# Supplementary Note: Sequence Variants of a Nanobody Modelled Against a Flavobacterium Gamma-Glutamylcyclotransferase Family Protein

A tyrosine on a surface strand, flanked by a histidine and a proline, is the most distinctive feature of the site described here. It belongs to a gamma-glutamylcyclotransferase family protein from Flavobacterium, and the sequence used may be a single domain of it. The binder is a nanobody of 115 residues. Both the structures and the outcomes below are a prediction model's opinion of the interface; nothing was measured at the bench.

Target sequence: MEKLFAYASLKNEDHQKDLFGRILEGTPETLVGYILKEIQIEEEFGLVHYPIINETNKTEDTISGMLYEVTKQELNQVDRYEGLHYRRVEVHLQSNQKAWAYSAAI

Starting nanobody sequence: QVQLQESGGGLVQPGGSLRLSCAASGSPISRLDFGWYRQPPGKQREWVATIISDGSTIYADSVKGRFAISRDNAKNTVYLQMNDLKPEDTAVYYCNAIEGRRASWGQGTQVTVSS

Predicted complex (target, then binder):
Amino acid sequence: MEKLFAYASLKNEDHQKDLFGRILEGTPETLVGYILKEIQIEEEFGLVHYPIINETNKTEDTISGMLYEVTKQELNQVDRYEGLHYRRVEVHLQSNQKAWAYSAAI
Amino acid sequence: QVQLQESGGGLVQPGGSLRLSCAASGSPISRLDFGWYRQPPGKQREWVATIISDGSTIYADSVKGRFAISRDNAKNTVYLQMNDLKPEDTAVYYCNAIEGRRASWGQGTQVTVSS
């Protein structure tokens, strides 16, 4: 099982059903050293701004989210869903747990 | 799927305030992210603000310090408080709801700032 930190749409249960065929059980967590930003993506229905996180390495910068356990296959499905605009990075949570998160490709 | 209805637009003098509402139906909003956008006359639609499900917010530079996006999950409604309004804030304002890579849009509400 892999650990996934979700801060935006991946927390949505209907979205989880669409992606994984199941609802994930998670626990609240905090990511340190990141700030919330937006990214602009052209969609079928027009331009949409989505949440994204950027690393600052500042201890005062935190993101609230949920920690989920997912399979490697499920993690690969998230990689394909997030596409070229996001990259998967390993992060250290405030609890000292390691997890995957999706952040700016740069 | 969620359906959205904006309201609260109108005519206001420069320096005035308005609060826009985005009422959602069809799904609870507690796990959805929302945005406000605006389309000025003769211009492309532009992003204004985003609120994610945990209440965190992001603003376009042009509205920082003047506008505040908020949510009330019990009322299934998202708000845009607009203060210190300027003529360049004149636009049709739209909300959207983000559910994965699927966005639902409201019909828009007109805001006109003029003396």

Numbering is sequential along each chain, so nanobody positions do not follow an antibody scheme. The tyrosine is the target's Tyr50, in the strand segment Val48-His49-Tyr50-Pro51. Beside it lie a second strand segment, Leu36 to Glu38, and a helical stretch carrying Lys11, Glu13, Asp14, His15 and Asp18. In the starting model, two nanobody framework residues met the strands: Trp47 packed on the target's Glu38 and His49, and the side chain of Tyr37 hydrogen-bonded to the backbone of His49. The variants were tried in sequence, each built on the best design up to that point, called the parent sequence.

## 1. Variant D33R, D54E, G100L

This variant combined D33R in CDR1, D54E in CDR2 and G100L in CDR3, and it is predicted to bind worse than the parent sequence, here the starting design. In the parent, nanobody Asp33 made slight contact with the target's Ala8, Ser9 and Pro51, and Asp54 with Lys11 and Ser64. The backbone of Gly100 hydrogen-bonded to the target's Tyr81. None of the three replacements was placed with confidence, so the new contacts cannot explain the result, nor can it be assigned to one mutation. The parent was unchanged.

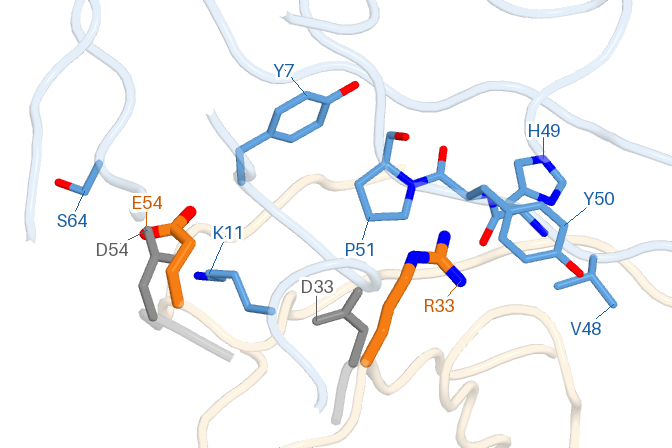
Close-up of D54E and D33R, laid onto the earlier design's pose, with the old side chains in gray, the new ones in orange and target residues including Lys11, Tyr50, Pro51 and Ser64 in blue. Each close-up shows one of several predicted models, with close polar atoms joined by dashes; the discussion ignores those that don't recur across predictions.

## 2. Variant R31S, D54N, I98L

With R31S in CDR1, D54N in CDR2 and I98L in CDR3 together, predicted binding is far stronger than for the parent sequence. Arg31 had formed a salt bridge with the target's Glu13, packed on Asn12 and Glu13, and hydrogen-bonded to the backbone of Lys11. Ser31 kept a smaller set, a hydrogen bond to and packing on Asn12. At position 54, the slight contact of aspartate gave way to a side-chain hydrogen bond from asparagine to the backbone of the target's Ser64, with packing on the same residue. Leu98 packed on Tyr50, whereas Ile98 had also touched Val48. The neutral amide of Asn54 may suit that backbone better than a charged carboxylate, but the three mutations were not separated. All three were carried forward.

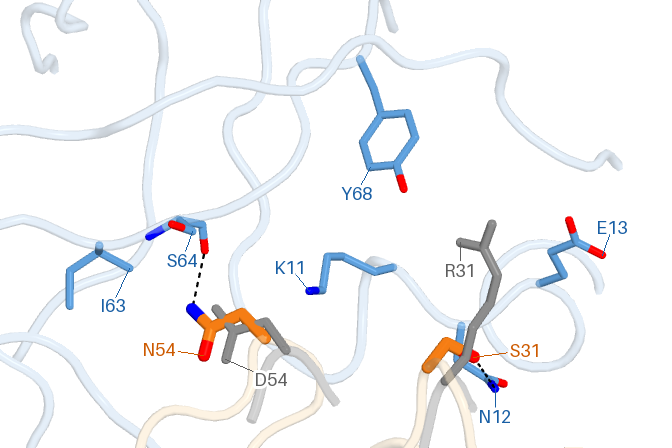
Close-up of R31S and D54N with target residues including Lys11, Asn12, Glu13 and Ser64.

## 3. Variant S53N, N96L, G100S

S53N in CDR2 was joined by N96L and G100S in CDR3, and the variant is inferior to the parent sequence by the score. The contacts do not show why. Ser53 had hydrogen-bonded to the target's Lys11; Asn53 kept that bond, packed on Lys11 and added a side-chain hydrogen bond to the backbone of Ala8. Residue 96 made only slight contact with Val48 before and after. Gly100 had lightly touched Ser9, His15, Tyr50 and Tyr81, while Ser100 hydrogen-bonded to His15 and, through its own backbone, to Tyr81. More contacts on paper did not bring a better prediction, and the parent was kept.

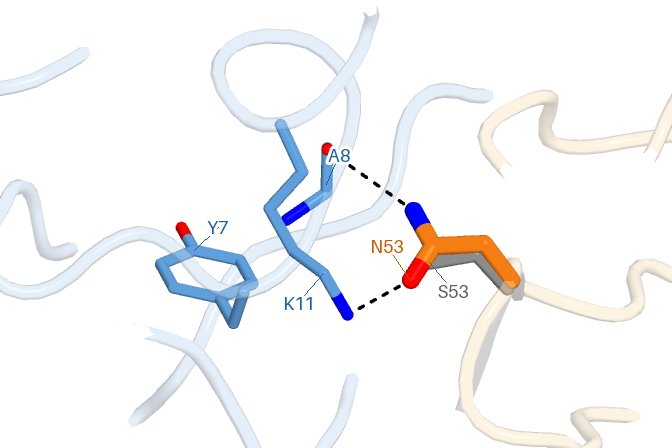
Close-up of S53N with the target's Tyr7, Ala8 and Lys11.

## 4. Variant E99R

The single mutation E99R, in CDR3, is predicted to improve binding. In the parent sequence, nanobody Glu99 sat close to the target's Asp14, two negative charges side by side. Arg99 instead formed salt bridges with Asp14 and Asp18 and packed on Asn12, Asp14 and His15. Elsewhere, the side chain of nanobody Asp33 gained a hydrogen bond to the backbone of the target's Ser9. The likely reason is charge: a positive side chain replaced a negative one beside two target aspartates. E99R joined the parent sequence.

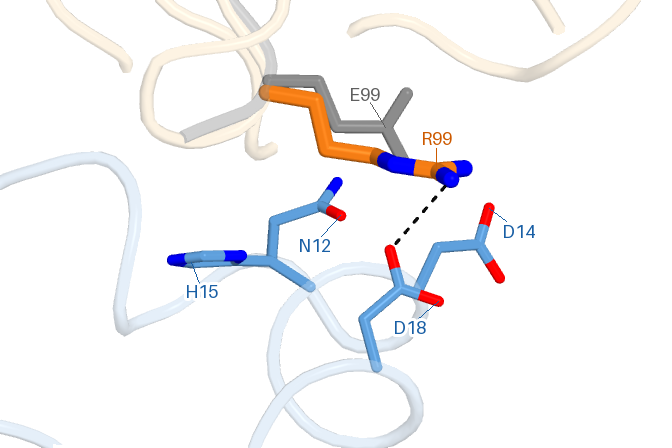
Close-up of E99R with the target's Asn12, Asp14, His15 and Asp18.

## 5. Variant I52P

I52P, in CDR2, is predicted to bind far worse than the parent sequence. Ile52 had packed on the target's Leu36 and Pro51, and Pro52 packed on the same two residues. Nanobody Asp33 even gained packing on Pro51. The listed contacts therefore leave this large loss unexplained. Isoleucine was retained at position 52.

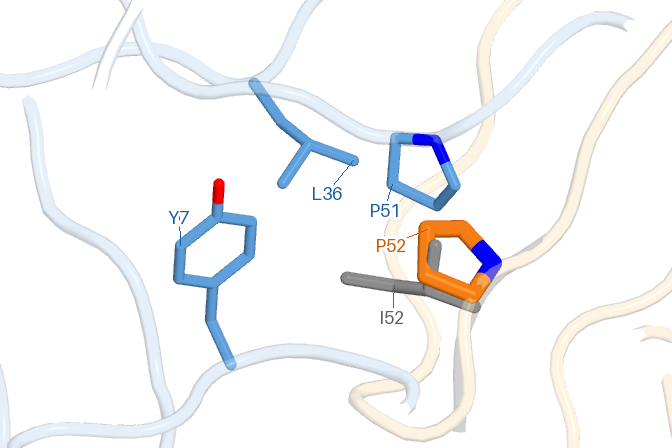
Close-up of I52P with the target's Tyr7, Leu36 and Pro51.

## 6. Variant I29V, S31N, F34H

Three CDR1 mutations, I29V, S31N and F34H, were combined, and the modelled interaction gets weaker. Positions 29 and 34 had no steady contact with the target in either version. Ser31 had hydrogen-bonded to and packed on the target's Asn12, which Asn31 touched only lightly. Nanobody Asp33 lost its packing on Ala8 and its hydrogen bond to the Ser9 backbone, and Asn54 lost its packing on Ser64, while Leu98 gained packing on Val48. The lost polar contacts may account for the result, though no single mutation can be held responsible. The parent sequence stood.

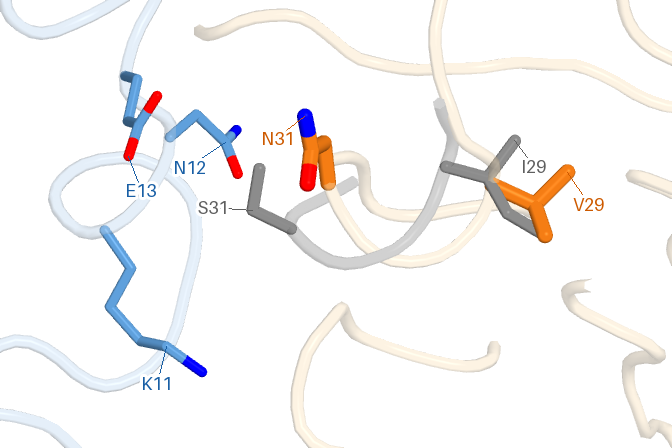
Close-up of S31N and I29V with the target's Lys11, Asn12 and Glu13.

## 7. Variant S31D, I58D, R102K

S31D in CDR1, I58D in CDR2 and R102K in CDR3 were introduced together; predicted binding is far weaker than for the parent sequence. There, Ser31 bonded to the target's Asn12, Ile58 packed on Leu36, Lys37 and Glu38, and Arg102 formed a salt bridge with Asp18. The model gave no dependable position for any of the three new side chains. A charged aspartate is probably a poor substitute for isoleucine against Leu36, but the variant does not isolate that effect. None of the mutations was kept.

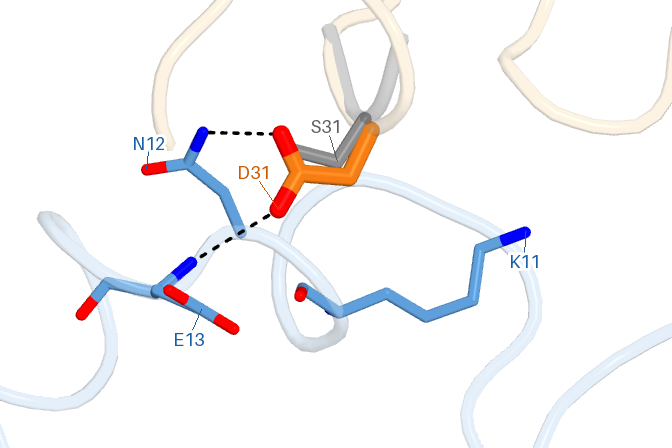
Close-up of S31D with the target's Lys11, Asn12 and Glu13.

## 8. Variant I58L

I58L, in CDR2, left the prediction about level with the parent sequence. Leu58 packed on the target's Leu36, Lys37 and Glu38, exactly the residues that Ile58 had covered. The hydrogen bond from nanobody Asp33 to the backbone of Ser9 disappeared, without a clear effect on the outcome. Leucine and isoleucine are equally greasy and similar in size, which probably explains the tie. Isoleucine remained in the parent.

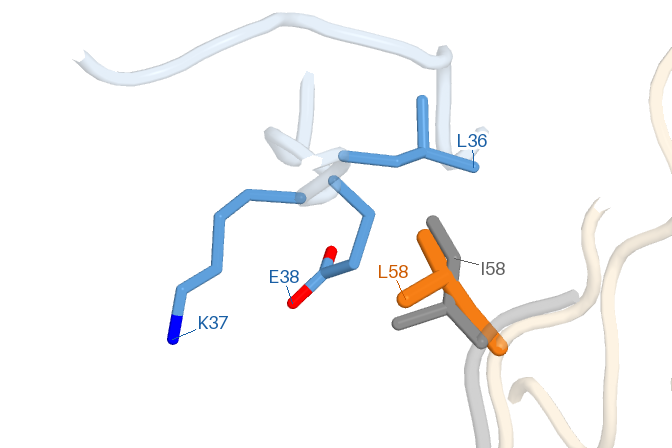
Close-up of I58L with the target's Leu36, Lys37 and Glu38.

## 9. Variant S31N, N54T, R99K

Combining S31N in CDR1, N54T in CDR2 and R99K in CDR3 is predicted to impair binding. Asn31 packed on the target's Lys11 and Asn12 but lacked the hydrogen bond that Ser31 made to Asn12. Thr54 still packed on Ser64, without the hydrogen bond of Asn54 to its backbone. Lys99 packed only on Asp14, where Arg99 had bridged both Asp14 and Asp18 and packed on Asn12 and His15 as well. Nanobody Arg102 also lost its salt bridge with Asp18. The loss of these charge pairs is a plausible cause, but the three mutations came as a set. The parent sequence was unchanged.

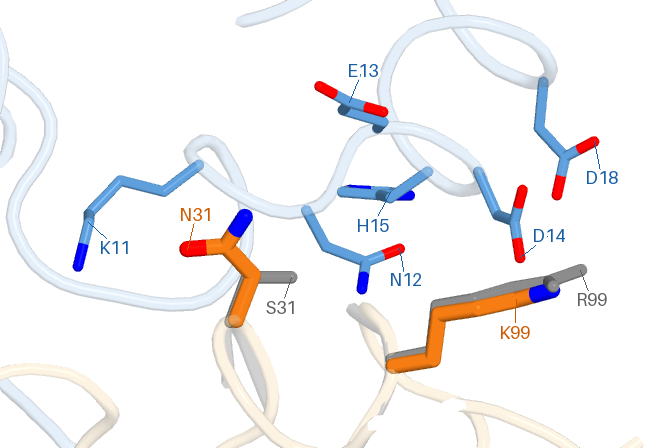
Close-up of R99K and S31N with target residues including Asn12, Asp14, His15 and Asp18.

## 10. Variant S56L, G100Q

This variant carried S56L in CDR2 and G100Q in CDR3, and by the score it is far inferior to the parent sequence. Leu56 packed on the target's Leu36, which Ser56 had only grazed, and Gln100 packed on His15. Nanobody Arg101 gained a salt bridge with Glu82. Against these gains, Arg99 lost its packing on Asn12 and His15 and its salt bridge with Asp18. The larger side chain at position 100 may have crowded its neighbor Arg99, although S56L cannot be excluded as a contributor. Both mutations were dropped.

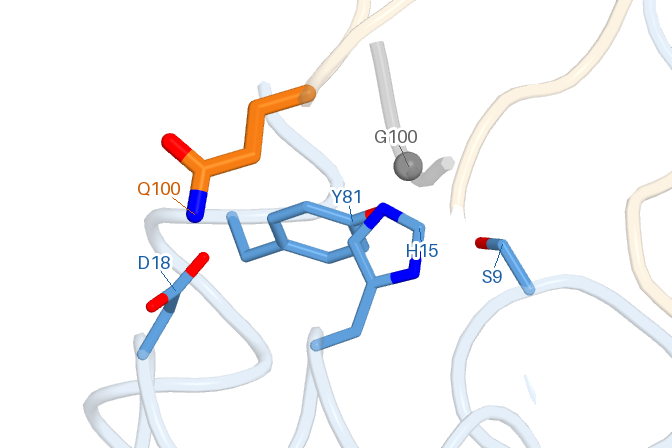
Close-up of G100Q with the target's Ser9, His15, Asp18 and Tyr81.

## 11. Variant N54D, N96W, G100L

N54D in CDR2, together with N96W and G100L in CDR3, is predicted to bind far worse than the parent sequence. Asn54 had hydrogen-bonded through its side chain to the backbone of the target's Ser64 and packed on that residue. Asn96 had touched Val48 lightly, and Gly100 had made slight contact with Ser9, His15, Tyr50 and Tyr81. No reliable placement emerged for the replacements, so the structure offers no explanation and the shares of the three mutations stay unknown. The parent was retained.

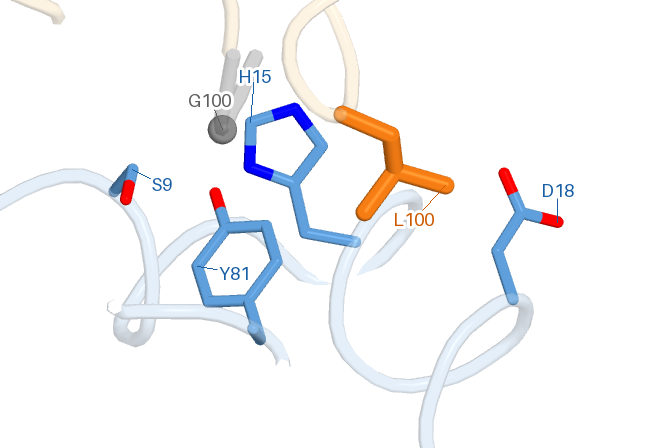
Close-up of G100L with the target's Ser9, His15, Asp18 and Tyr81.

## 12. Variant S53A, T57N

For S53A and T57N, both in CDR2, the modelled interaction gets far weaker. Ser53 had hydrogen-bonded to the target's Lys11; Ala53 made no steady contact. Thr57 had only brushed Leu36, and Asn57 lost even that. Other contacts went too: nanobody Asp33 no longer packed on Ala8 or bonded to the Ser9 backbone, and Asn54 lost its bond to the Ser64 backbone. The backbone of Ser31 gained a hydrogen bond to Asn12. Alanine has no polar group to offer Lys11, which may be part of the reason, but T57N was not tested separately. Neither mutation was adopted.

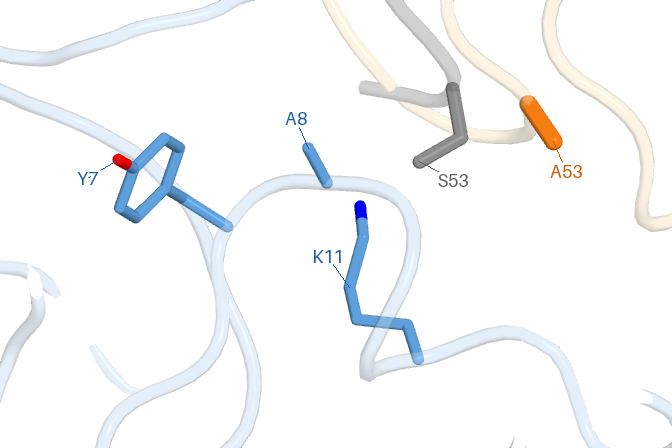
Close-up of S53A with the target's Tyr7, Ala8 and Lys11.

## 13. Variant T57S, L98V

T57S in CDR2 and L98V in CDR3 were paired, and predicted binding is far weaker than for the parent sequence. The listed contacts barely changed: residue 57 still touched the target's Leu36 lightly, and residue 98 still packed on Tyr50. They do not explain so large a drop. Valine is smaller than leucine and may cover Tyr50 less fully, but this is a tentative reading of a paired change. The parent kept Thr57 and Leu98.

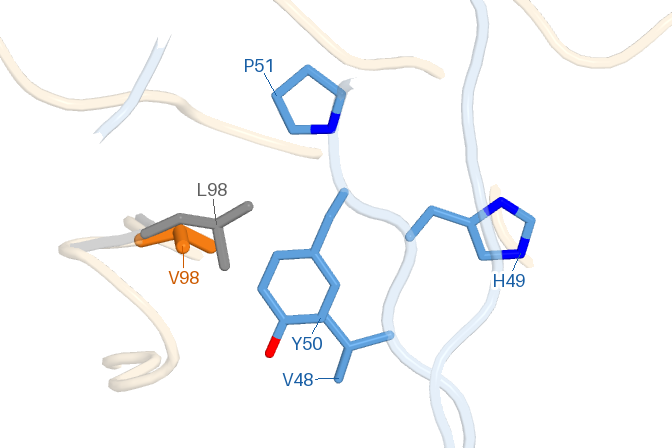
Close-up of L98V with the target's Val48, His49, Tyr50 and Pro51.

## 14. Variant G100L

G100L, in CDR3, was the only mutation here, and it is predicted to bind worse than the parent sequence. Gly100 had made slight contact with the target's Ser9, His15, Tyr50 and Tyr81, whereas Leu100 packed on His15, Asp18 and Tyr81. Nanobody Leu32 also gained packing on Asn12. The cost fell on Arg99, which lost its packing on Asn12 and Asp14 and its salt bridge with Asp14. Leucine's bulk probably disturbed the neighboring arginine. Glycine was kept.

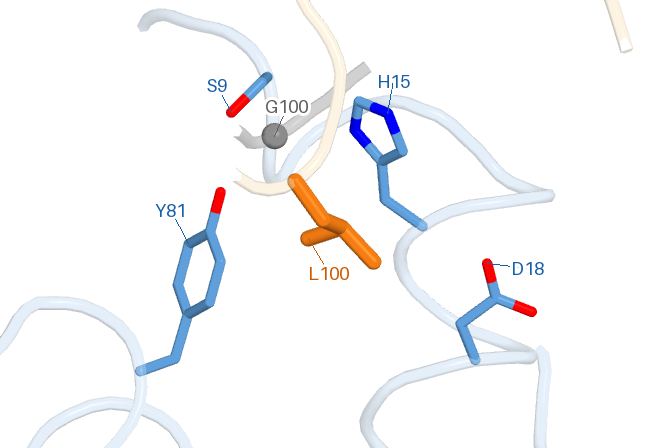
Close-up of G100L with the target's Ser9, His15, Asp18 and Tyr81.

## 15. Variant D33Y

D33Y, in CDR1, is far inferior to the parent sequence by the score. Asp33 had packed on the target's Ala8, and its side chain had hydrogen-bonded to the backbone of Ser9. Tyr33 had no trustworthy position in the model, so its own contacts cannot be described. A large aromatic ring may simply not fit where the smaller aspartate did. Asp33 stayed in the parent.

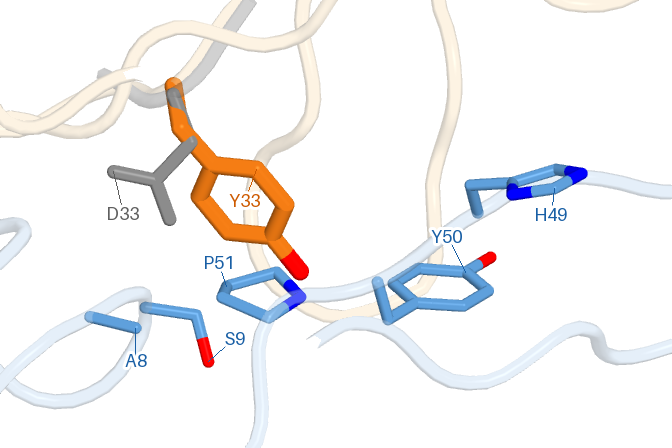
Close-up of D33Y with target residues including Ala8, Ser9, Tyr50 and Pro51.

## 16. Variant S56D, A103V

S56D in CDR2 was combined with A103V in CDR3, and the variant is predicted to bind better than the parent sequence. Asp56 made only slight contact, with the target's Leu36 and Ile63, where Ser56 had touched Leu36 alone. Ala103 had no steady contact, while Val103 packed on Val48. Two contacts were lost: the hydrogen bond from nanobody Asp33 to the Ser9 backbone, and the packing of Asn54 on Ser64. Valine's larger greasy side chain against Val48 may have helped, but the gain belongs to the pair. Both mutations entered the parent sequence.

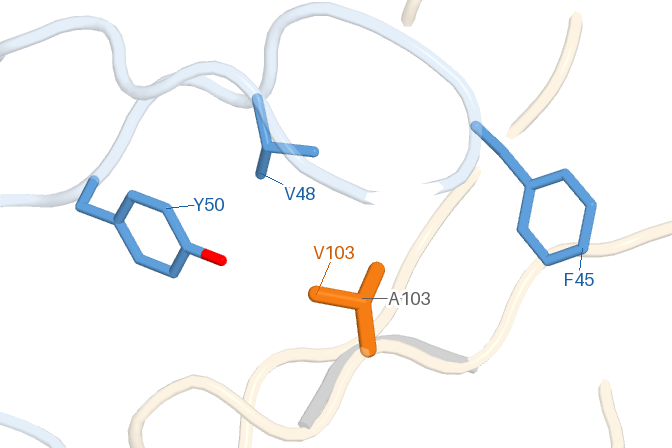
Close-up of A103V with the target's Phe45, Val48 and Tyr50.

## 17. Variant S31T, R99D

The pair S31T, in CDR1, and R99D, in CDR3, is predicted to bind far worse than the parent sequence. Thr31 kept the hydrogen bond to the target's Asn12 and packed on both Lys11 and Asn12, so little was lost there. Arg99 had bridged Asp14 and Asp18 and packed on Asn12, Asp14 and His15; Asp99 made only slight contact with Ser9, Asn12, Asp14 and His15. Placing a negative charge near two target aspartates is the likely problem, though the variant does not strictly separate the two mutations. The parent was unchanged.

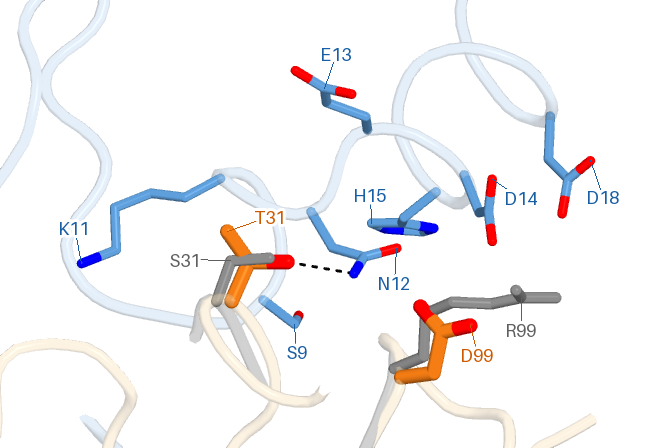
Close-up of R99D and S31T with target residues including Asn12, Asp14, His15 and Asp18.

## 18. Variant G100Y

G100Y, in CDR3, is predicted to impair binding severely. In the current parent sequence, the backbone of Gly100 hydrogen-bonded to the target's Ser9. Tyr100 packed on His15, Asp18 and Tyr81 instead. At the same time, nanobody Arg99 lost its packing on Asn12 and His15, and Arg101 lost its packing on Ile41. The size of tyrosine probably displaced these neighbors at a spot where glycine fits. Gly100 was retained.

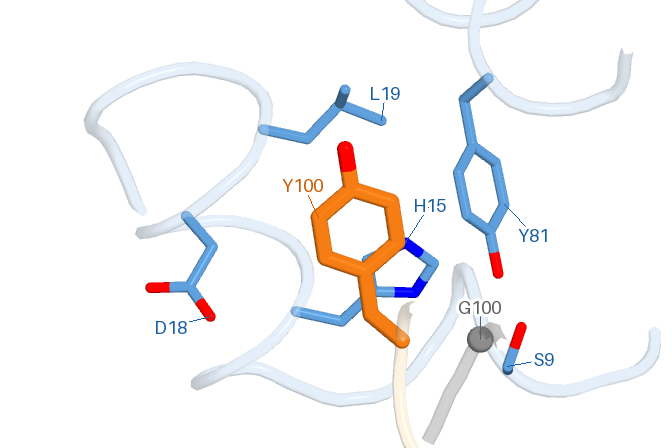
Close-up of G100Y with target residues including Ser9, His15, Asp18 and Tyr81.

## 19. Variant I58L

I58L was tried again, now in the parent sequence carrying S56D and A103V, and the prediction was once more about the same. Leu58 packed on the target's Leu36, Lys37 and Glu38, as Ile58 had, and no other contact changed. Similar size and greasiness again offer the simplest explanation. The parent kept isoleucine.

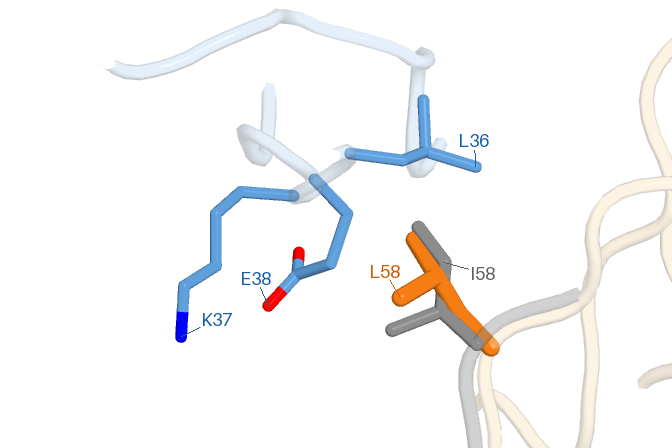
Close-up of I58L with the target's Leu36, Lys37 and Glu38.

## Final design and what the target wants

The best design overall was the S56D, A103V variant. It differs from the start by R31S, D54N, S56D, I98L, E99R and A103V, is predicted to bind far better, and has a confidently modelled interface.

Final nanobody sequence: QVQLQESGGGLVQPGGSLRLSCAASGSPISSLDFGWYRQPPGKQREWVATIISNGDTIYADSVKGRFAISRDNAKNTVYLQMNDLKPEDTAVYYCNALRGRRVSWGQGTQVTVSS

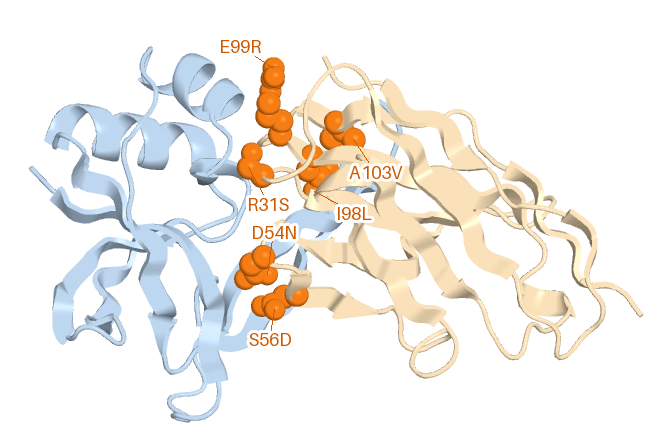
The whole final complex, with the target in pale blue, the nanobody in pale orange and the side chains that differ from the start as orange spheres.

The clearest lesson concerns the target's Asp14 and Asp18. The predictions favor arginine at nanobody position 99: replacing glutamate with it helped on its own, while lysine and aspartate appeared only in weaker combinations. Arg102 also reaches Asp18, but its one replacement, by lysine, came in a group.

Next to Arg99, position 100 should stay glycine. Leucine and tyrosine each lowered the prediction alone, and serine and glutamine featured in poorer combinations. Contacts gained by a larger side chain there did not compensate.

Against the strands, the predictions favor greasy side chains. Position 58 accepts isoleucine or leucine over Leu36, and Ile52 should not become proline. Leu98 on Tyr50 and Val103 on Val48 belong to the best design, but their separate contributions are unproven.

Smaller polar residues suit the remaining loop contacts. Asp33, near Ala8 and Ser9, should not give way to tyrosine, and arginine there was part of a weaker group. Ser31 toward Asn12, Ser53 toward Lys11 and Asn54 toward the Ser64 backbone are all favored, with the caution that every change at these positions was made alongside others. The value of Asp56 is equally unresolved.

What to avoid, then, is negative charge at position 99, bulk at position 100, and the assumption that more contacts mean a better binder.